Engineer: What is the target, and where does the binder sit?

Analyst: It is a bacterial CGNR zinc finger domain-containing protein, or possibly one domain of it. The site consists mostly of loops near its N-terminus, with an adjoining helix and some residues near the C-terminus. All structures and binding changes here come from a computer model's assessment of each variant, and none is measured.

Engineer: The target sequence is: MLAMEPLFIGSHVAADFLNTTLTPRGEAIELIGDGASFVAWLVKAQLLDGEEAARLRRRFGVAALDGTAAEARKLRRWAGDWLGRWRESPRASYEAELRRLNELLGRASSFRELSVTKDGPRLVERMTIGEPGDLLGLVALEIAKLVAQEEPALLKRCAGAECTLWFLDRTKAHRRVFCSASACGNRAKVAAFRERQRG

The starting nanobody, numbered sequentially along its chain, is: QVQLVETGGGLVQPGGSLRLSCAASGFTSSVLAMGWARQVPGKGLEWVSYITSYGSIYYQDSVKGRFTISRDNAKSTVYLQMNSLKPEDTAVYYCATLYYDTSEGRLKESWGQGTQVTVSS

The predicted pose of the binder on its target:
């Protein structure tokens, strides 16, 4: 039986968003190619609950959500370029990038809601989704959290050959260089050994 | 270890139709995309169509509207319905998967043996 499963190995939702396109041989594989797949990603990322997703699909329709997914892919490309520069040169000026992100953050409203959980009432903040473009605010917030709350040096690309995955290094020593420390690390050690044997 | 077996290629006249099938066997893993690539003579491999783990479907512009990809999860089979075939569709067609190999901790591709499609008068 063939099972197809989503990939969430970035240890931060913004990294998982960057990982929705993969280029293992230089030709891109697009994982969020339409509105339905983008909404499905938001649900799997826990940025949107399934009941709300179903309502939004009915309310906005296929064409509008396809347009939003196209904008999400543009945002992903822009964010990947920016975060790549940011992690290498965190002290550079990024005024234009911050302005663009703030425009996305400012599009959607939020409200507070008291929800009952198994541990009692919880006060949560929810984003109001009034139009399709507001969905981009959910992702923009995660990018903003990454930039505001995490150390740039901990945002990494896997060092493994042919691996394009992003991740946030949450290890104690901050020395993770591969998306899977056990397997990718072993491949790098074997490759380095082979290079030394070749001279 | 995923194994992929293609069937359904052959010789067809321009405007004709073929249906390719790809049976997957082996253990399940984090399969991110599955579909069809082709080797056009004198060119490299190119993706023709694929289905992703989020349900999105890709078609190369040159086949959009003529080809339809589908899958039967119960039979672990992916299909490519090719209509309105043109001579430029002549190629070896490969079933392929993109997956995350947890034992190696990296993205990998698996490929079938290929099936020849020839569109000629």

What does Y50N do in the binder's CDR2?

Analyst: Predicted affinity falls sharply. Y50 lies against target I29 and hydrogen bonds to the backbone of target E30. Asparagine is probably too short to do both, though the variant has no reliable placement to confirm that.

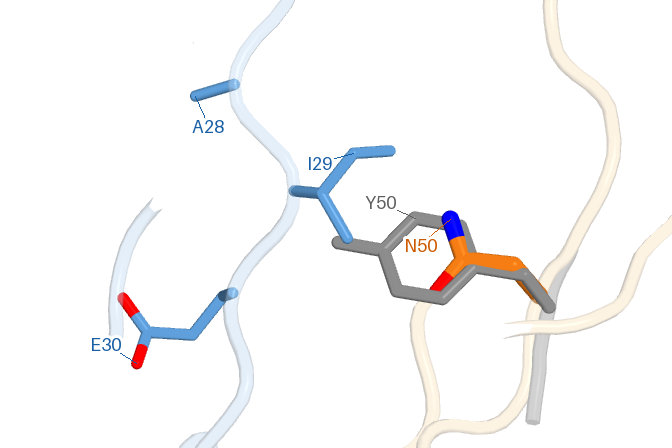
Y50N near target A28, I29 and E30, with the old side chain gray, the new one orange and target residues blue. In every panel, a dashed line is a polar contact in that particular model; the text counts only contacts that most of the models share.

Engineer: And Y54H, in the same loop?

Analyst: It brings a large fall in predicted affinity. Y54 nestles among target P6, L31, S37, A40 and W41. The variant cannot be placed with confidence, but a smaller, more polar ring plausibly suits this largely hydrophobic pocket less well.

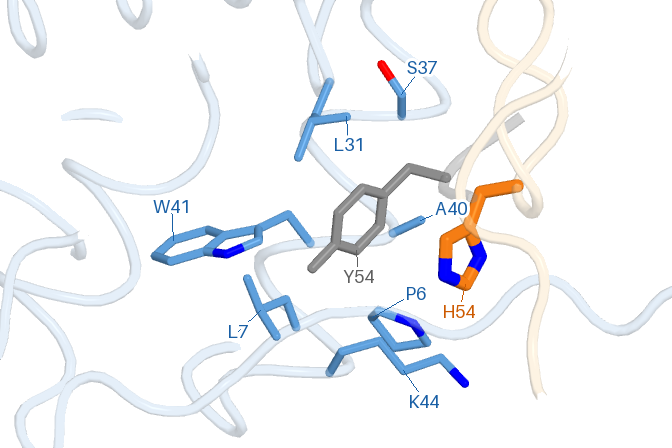
Y54H, overlaid on the parent's pose, near target P6, L31 and W41.

Engineer: What about I51Q in CDR2?

Analyst: Predicted affinity holds about level, so the parent sequence stays. Either side chain only grazes target M4, and the loss of binder V31's contact with L2 and S56's hydrogen bond to L31 has little apparent cost.

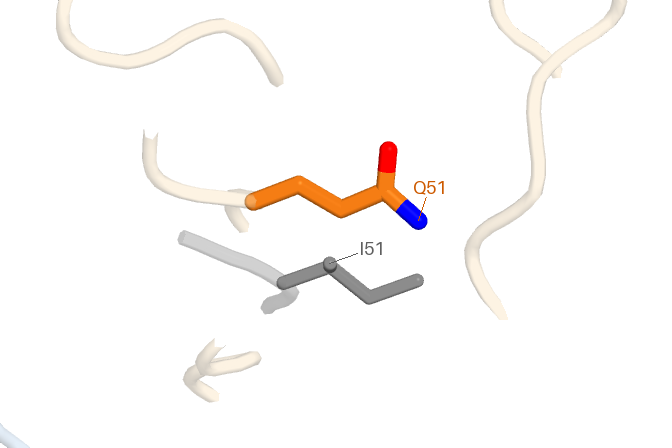
I51Q, with no target residue close enough to be drawn.

Engineer: How does Y54F fare?

Analyst: Predicted affinity rises, and this becomes the parent sequence. Phenylalanine keeps all of tyrosine's partners and adds target F8 and K44. Shedding the hydroxyl probably lets the ring settle better among nonpolar groups, even though binder W47 loses a backbone hydrogen bond to target E27.

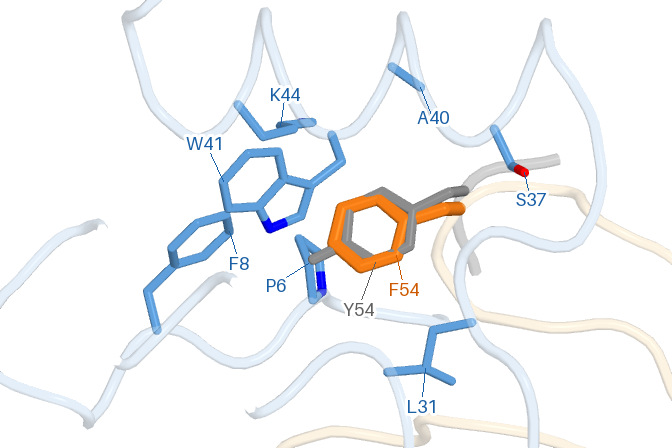
Y54F among target P6, F8, L31, W41 and K44.

Engineer: What happens with S56Y in CDR2 plus E109D in CDR3?

Analyst: The pair raises predicted affinity, and both join the parent sequence. S56 hydrogen bonds to the backbone of target L31, whereas Y56 spreads across E30, G33 and D34. Binder F54 trades target A40 for I32. The shorter D109 still touches target R25, but lacks the glutamate's salt bridge and P24 contact. This design cannot separate the two mutations' contributions.

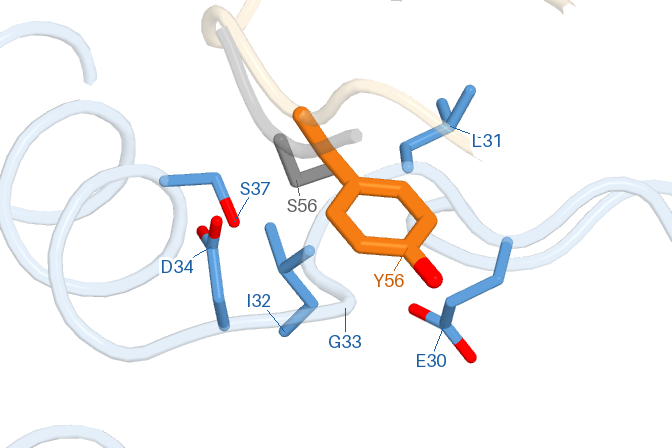
S56Y beside target E30, G33 and D34.

Engineer: And Y56R?

Analyst: Predicted affinity falls steeply, with no dependable pose. Arginine might seem a match for the target's acidic E30 and D34, but charge apparently cannot replace the ring lying across them.

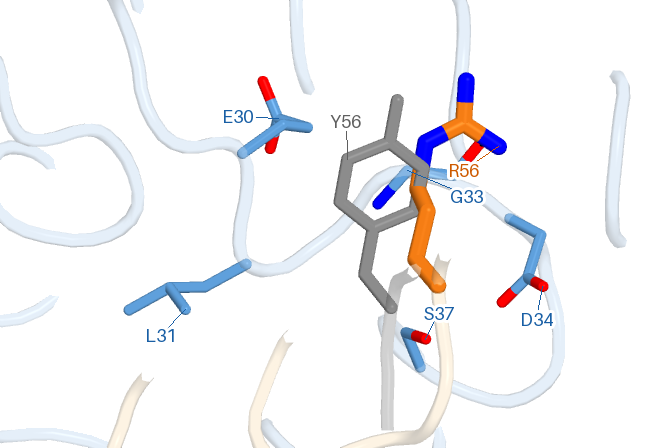
Y56R near target E30, G33 and D34.

Engineer: What about F54Y together with Y56G?

Analyst: Together they lower predicted affinity greatly. Y54 regains target A40 but gives up F8, I32 and K44. G56 replaces the ring's contacts with a backbone hydrogen bond to target S37, and binder T52 loses its bond to L31's backbone. Either mutation could contribute.

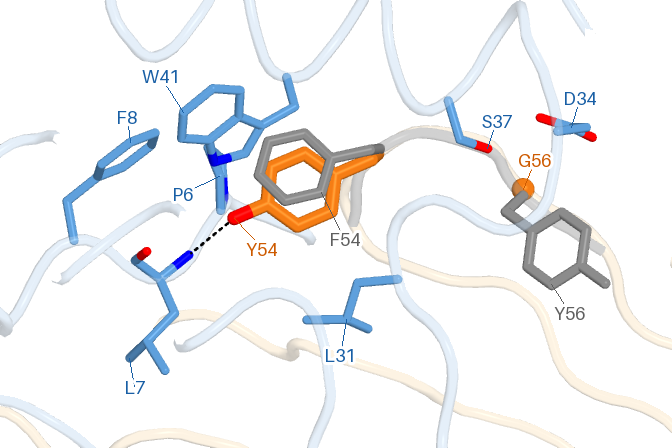
F54Y and Y56G near target P6, F8, L31, D34 and W41.

Engineer: What does D109N do?

Analyst: The fall in predicted affinity is large. The nanobody adopts a different pose, in which N109 leaves target R25 and hydrogen bonds to the backbone of L2. Since asparagine is about aspartate's size, the negative charge probably helps hold CDR3 beside R25.

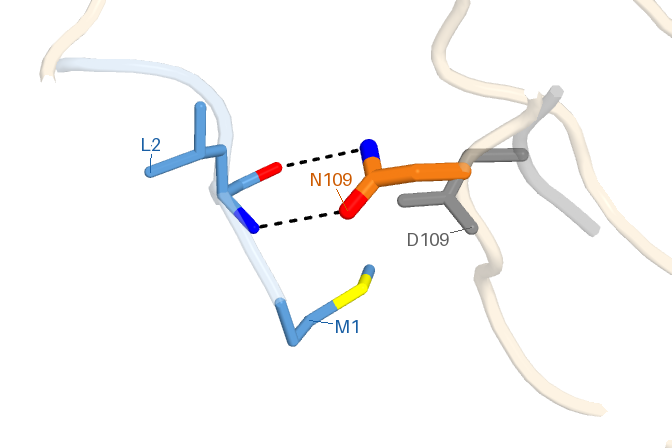
D109N near target M1 and L2, with the old binder laid onto the new pose.

Engineer: And F54I?

Analyst: Predicted affinity falls a long way. The pose shifts, and isoleucine leaves the pocket around target P6, L31 and W41, only brushing F8, I9 and S11. Binder T52, S76 and L98 lose contacts too. The pocket seems to need a flat ring as well as hydrophobicity.

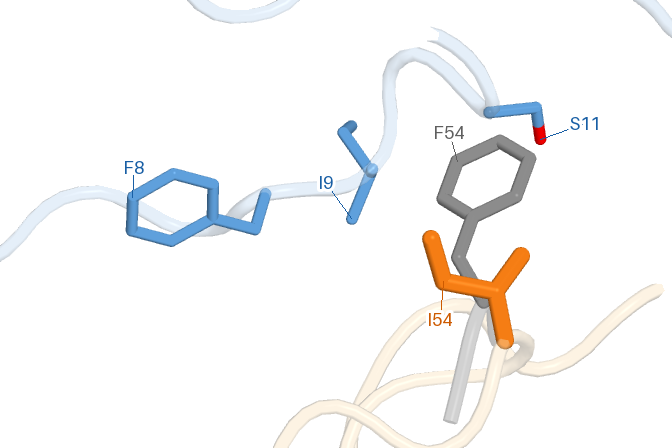
F54I near target F8, I9 and S11, with the old binder laid onto the new pose.

Engineer: How about S53F next door?

Analyst: It sends predicted affinity sharply down. The small serine sits against target M4 and E5. Phenylalanine may crowd that strand, though no trustworthy pose emerges to show it.

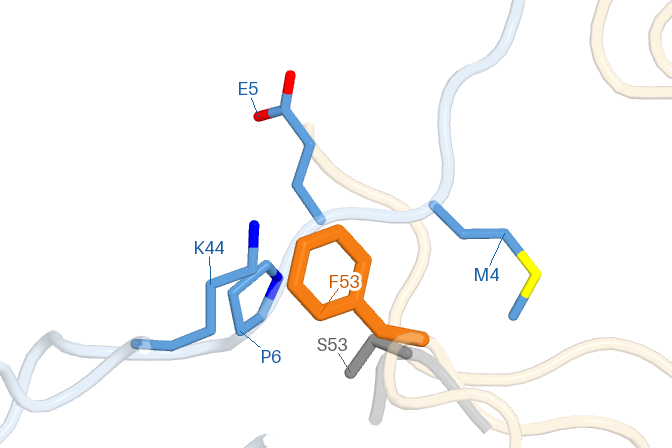
S53F, overlaid on the parent's pose, near target M4, E5 and P6.

Engineer: What comes of L98H in CDR3?

Analyst: Predicted affinity falls heavily. L98 rests on target L22, P24 and I29, all nonpolar. The variant's placement is uncertain, but burying a polar ring there is likely unfavorable.

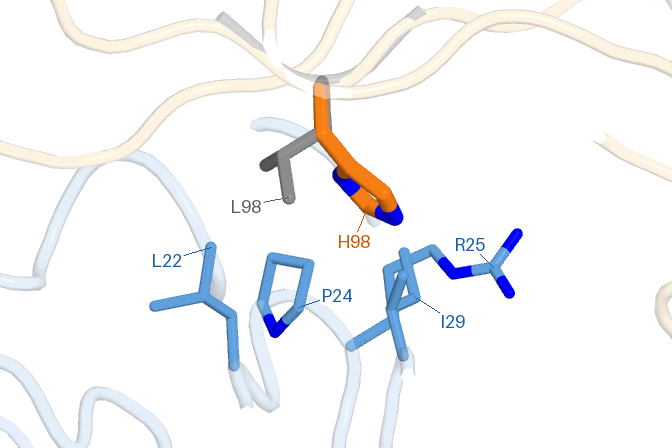
L98H, overlaid on the parent's pose, near target L22, P24 and I29.

Engineer: And L32F in CDR1?

Analyst: There is little change in predicted affinity, and the mutation is not kept. The pose shifts, with F32 meeting target L22 and L31 in place of L7. Binder S30 picks up L7, while V31 loses its backbone hydrogen bond to target E5. The gains and losses seem to cancel.

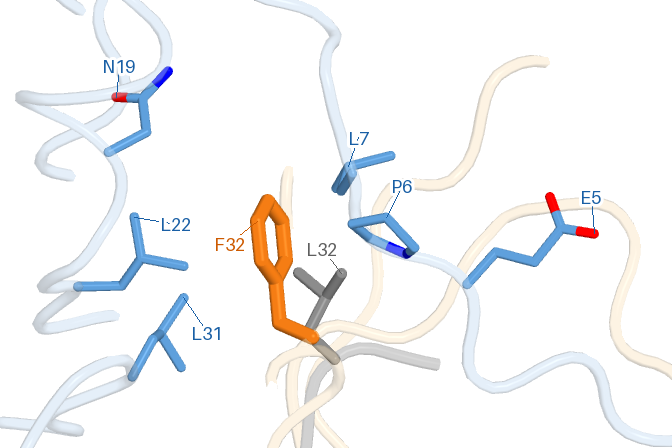
L32F near target L7, L22 and L31.

Engineer: What does Y56G do alone?

Analyst: Predicted affinity falls markedly, even with F54 in place. Glycine again bonds to target S37 through its backbone, but the contacts with E30, G33 and D34 vanish, as does binder T52's bond to L31. Losing the side chain may also loosen CDR2, and it could by itself account for the earlier fall alongside F54Y.

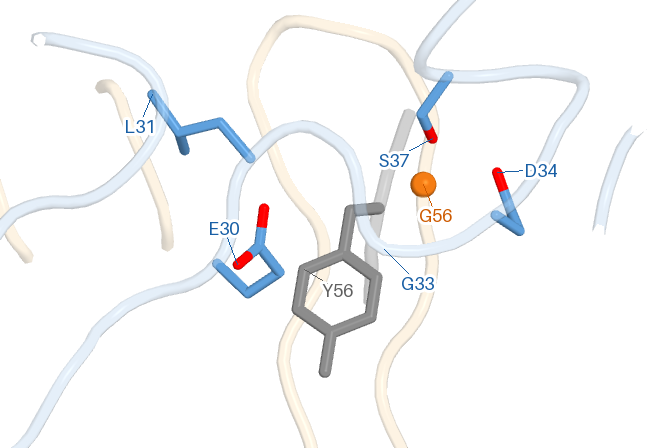
Y56G near target E30, G33, D34 and S37.

Engineer: What about Y50L with L107Y in CDR3?

Analyst: A large fall in predicted affinity follows, without a credible pose. Leucine cannot make Y50's hydrogen bond to target E30, and tyrosine may be too bulky where L107 meets target L22 and L165. Neither can be singled out.

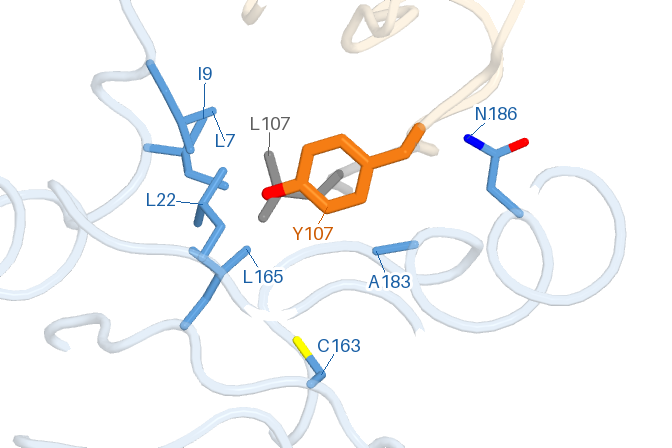
L107Y near target L22, C163 and L165.

Engineer: And L32K with L98I?

Analyst: Predicted affinity falls far below the parent's, and the pose is unresolved. Lysine brings a charge to where L32 touches target L7, while isoleucine changes the shape offered to target L22, P24 and I29. Either or both may be responsible.

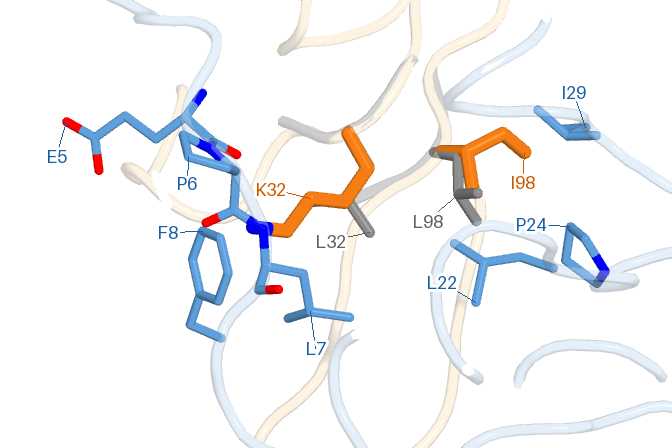
L32K and L98I, overlaid on the parent's pose, near target L7, L22, P24 and I29.

Engineer: How does S30G in CDR1 fare with Y56S?

Analyst: Predicted affinity is essentially unchanged, so the parent sequence stands. S56 loses the ring's contacts with target E30 and D34, but touches G33 and restores the hydrogen bond to L31's backbone, which glycine cannot supply through a side chain. Position 30 hardly meets the target either way, yet binder V31 gains a backbone hydrogen bond to target A3. Opposing effects may be hidden here.

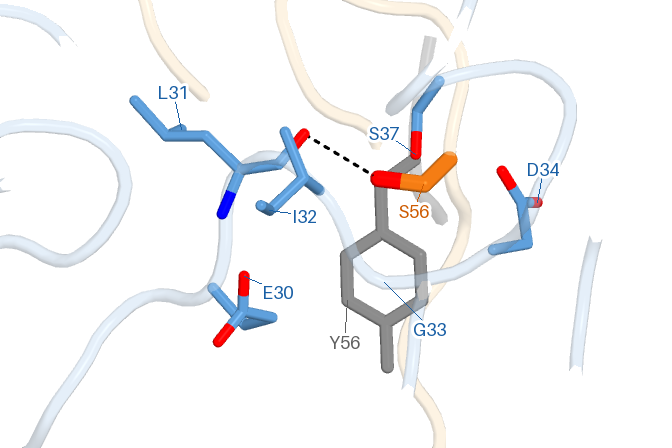
Y56S near target E30, L31, G33 and D34.

Engineer: And S30G alone?

Analyst: Predicted affinity rises, making this the parent sequence. Serine skims target E5 and P6, and glycine skims A3 and E5, so the benefit looks indirect. Glycine's flexibility probably lets binder V31 settle against A3 and bond to its backbone, although binder S76 loses contact with L2. Comparison with the previous design also favors tyrosine over serine at 56.

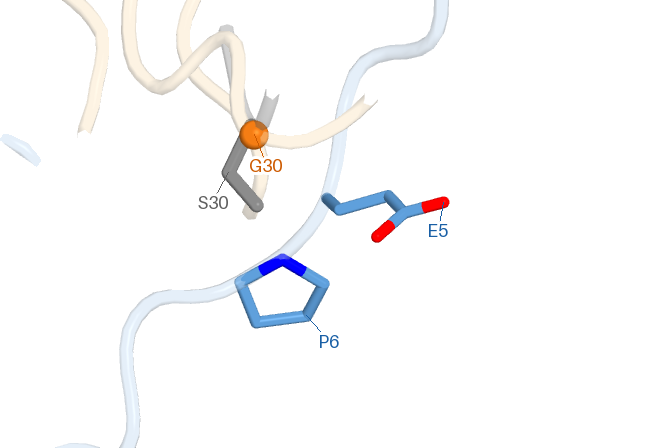
S30G near target E5 and P6.

Engineer: Which design is best overall?

Analyst: The one carrying S30G, Y54F, S56Y and E109D. Its predicted affinity is far above the start's, and its modelled interface is confident, with D109 now forming a salt bridge to target R25.

Its sequence is: QVQLVETGGGLVQPGGSLRLSCAASGFTSGVLAMGWARQVPGKGLEWVSYITSFGYIYYQDSVKGRFTISRDNAKSTVYLQMNSLKPEDTAVYYCATLYYDTSEGRLKDSWGQGTQVTVSS

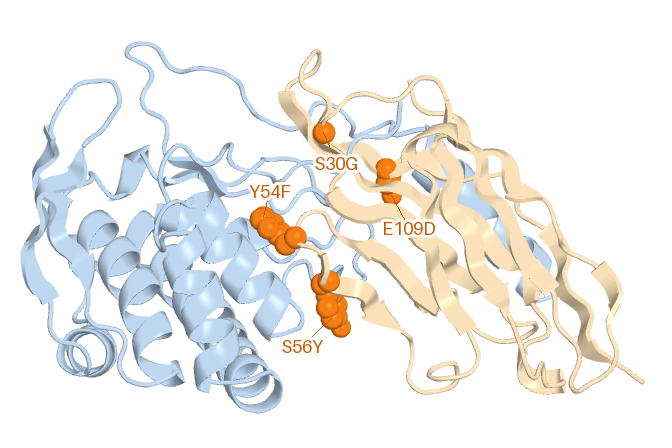
The final complex, with the target pale blue, the binder pale orange and side chains that differ from the start as orange spheres.

Engineer: So what does this target want from a binder?

Analyst: The predictions favor an aromatic CDR2: phenylalanine at 54 in the pocket of target P6, F8, L31 and W41, tyrosine at 56 across E30, G33 and D34, and tyrosine at 50 against I29. They favor a small residue at 53, and glycine at 30 so that V31 can pair with the target's N-terminal backbone. In CDR3, they favor leucine at 98 on the nonpolar patch of L22, P24 and I29, and an acid at 109 beside R25. Binder Y100 and L107 also cover target L165, though neither is varied alone.

The changes to avoid, by these predictions, are histidine or isoleucine at 54, glycine or arginine at 56, asparagine at 50, a bulky ring at 53, histidine at 98 and loss of the charge at 109.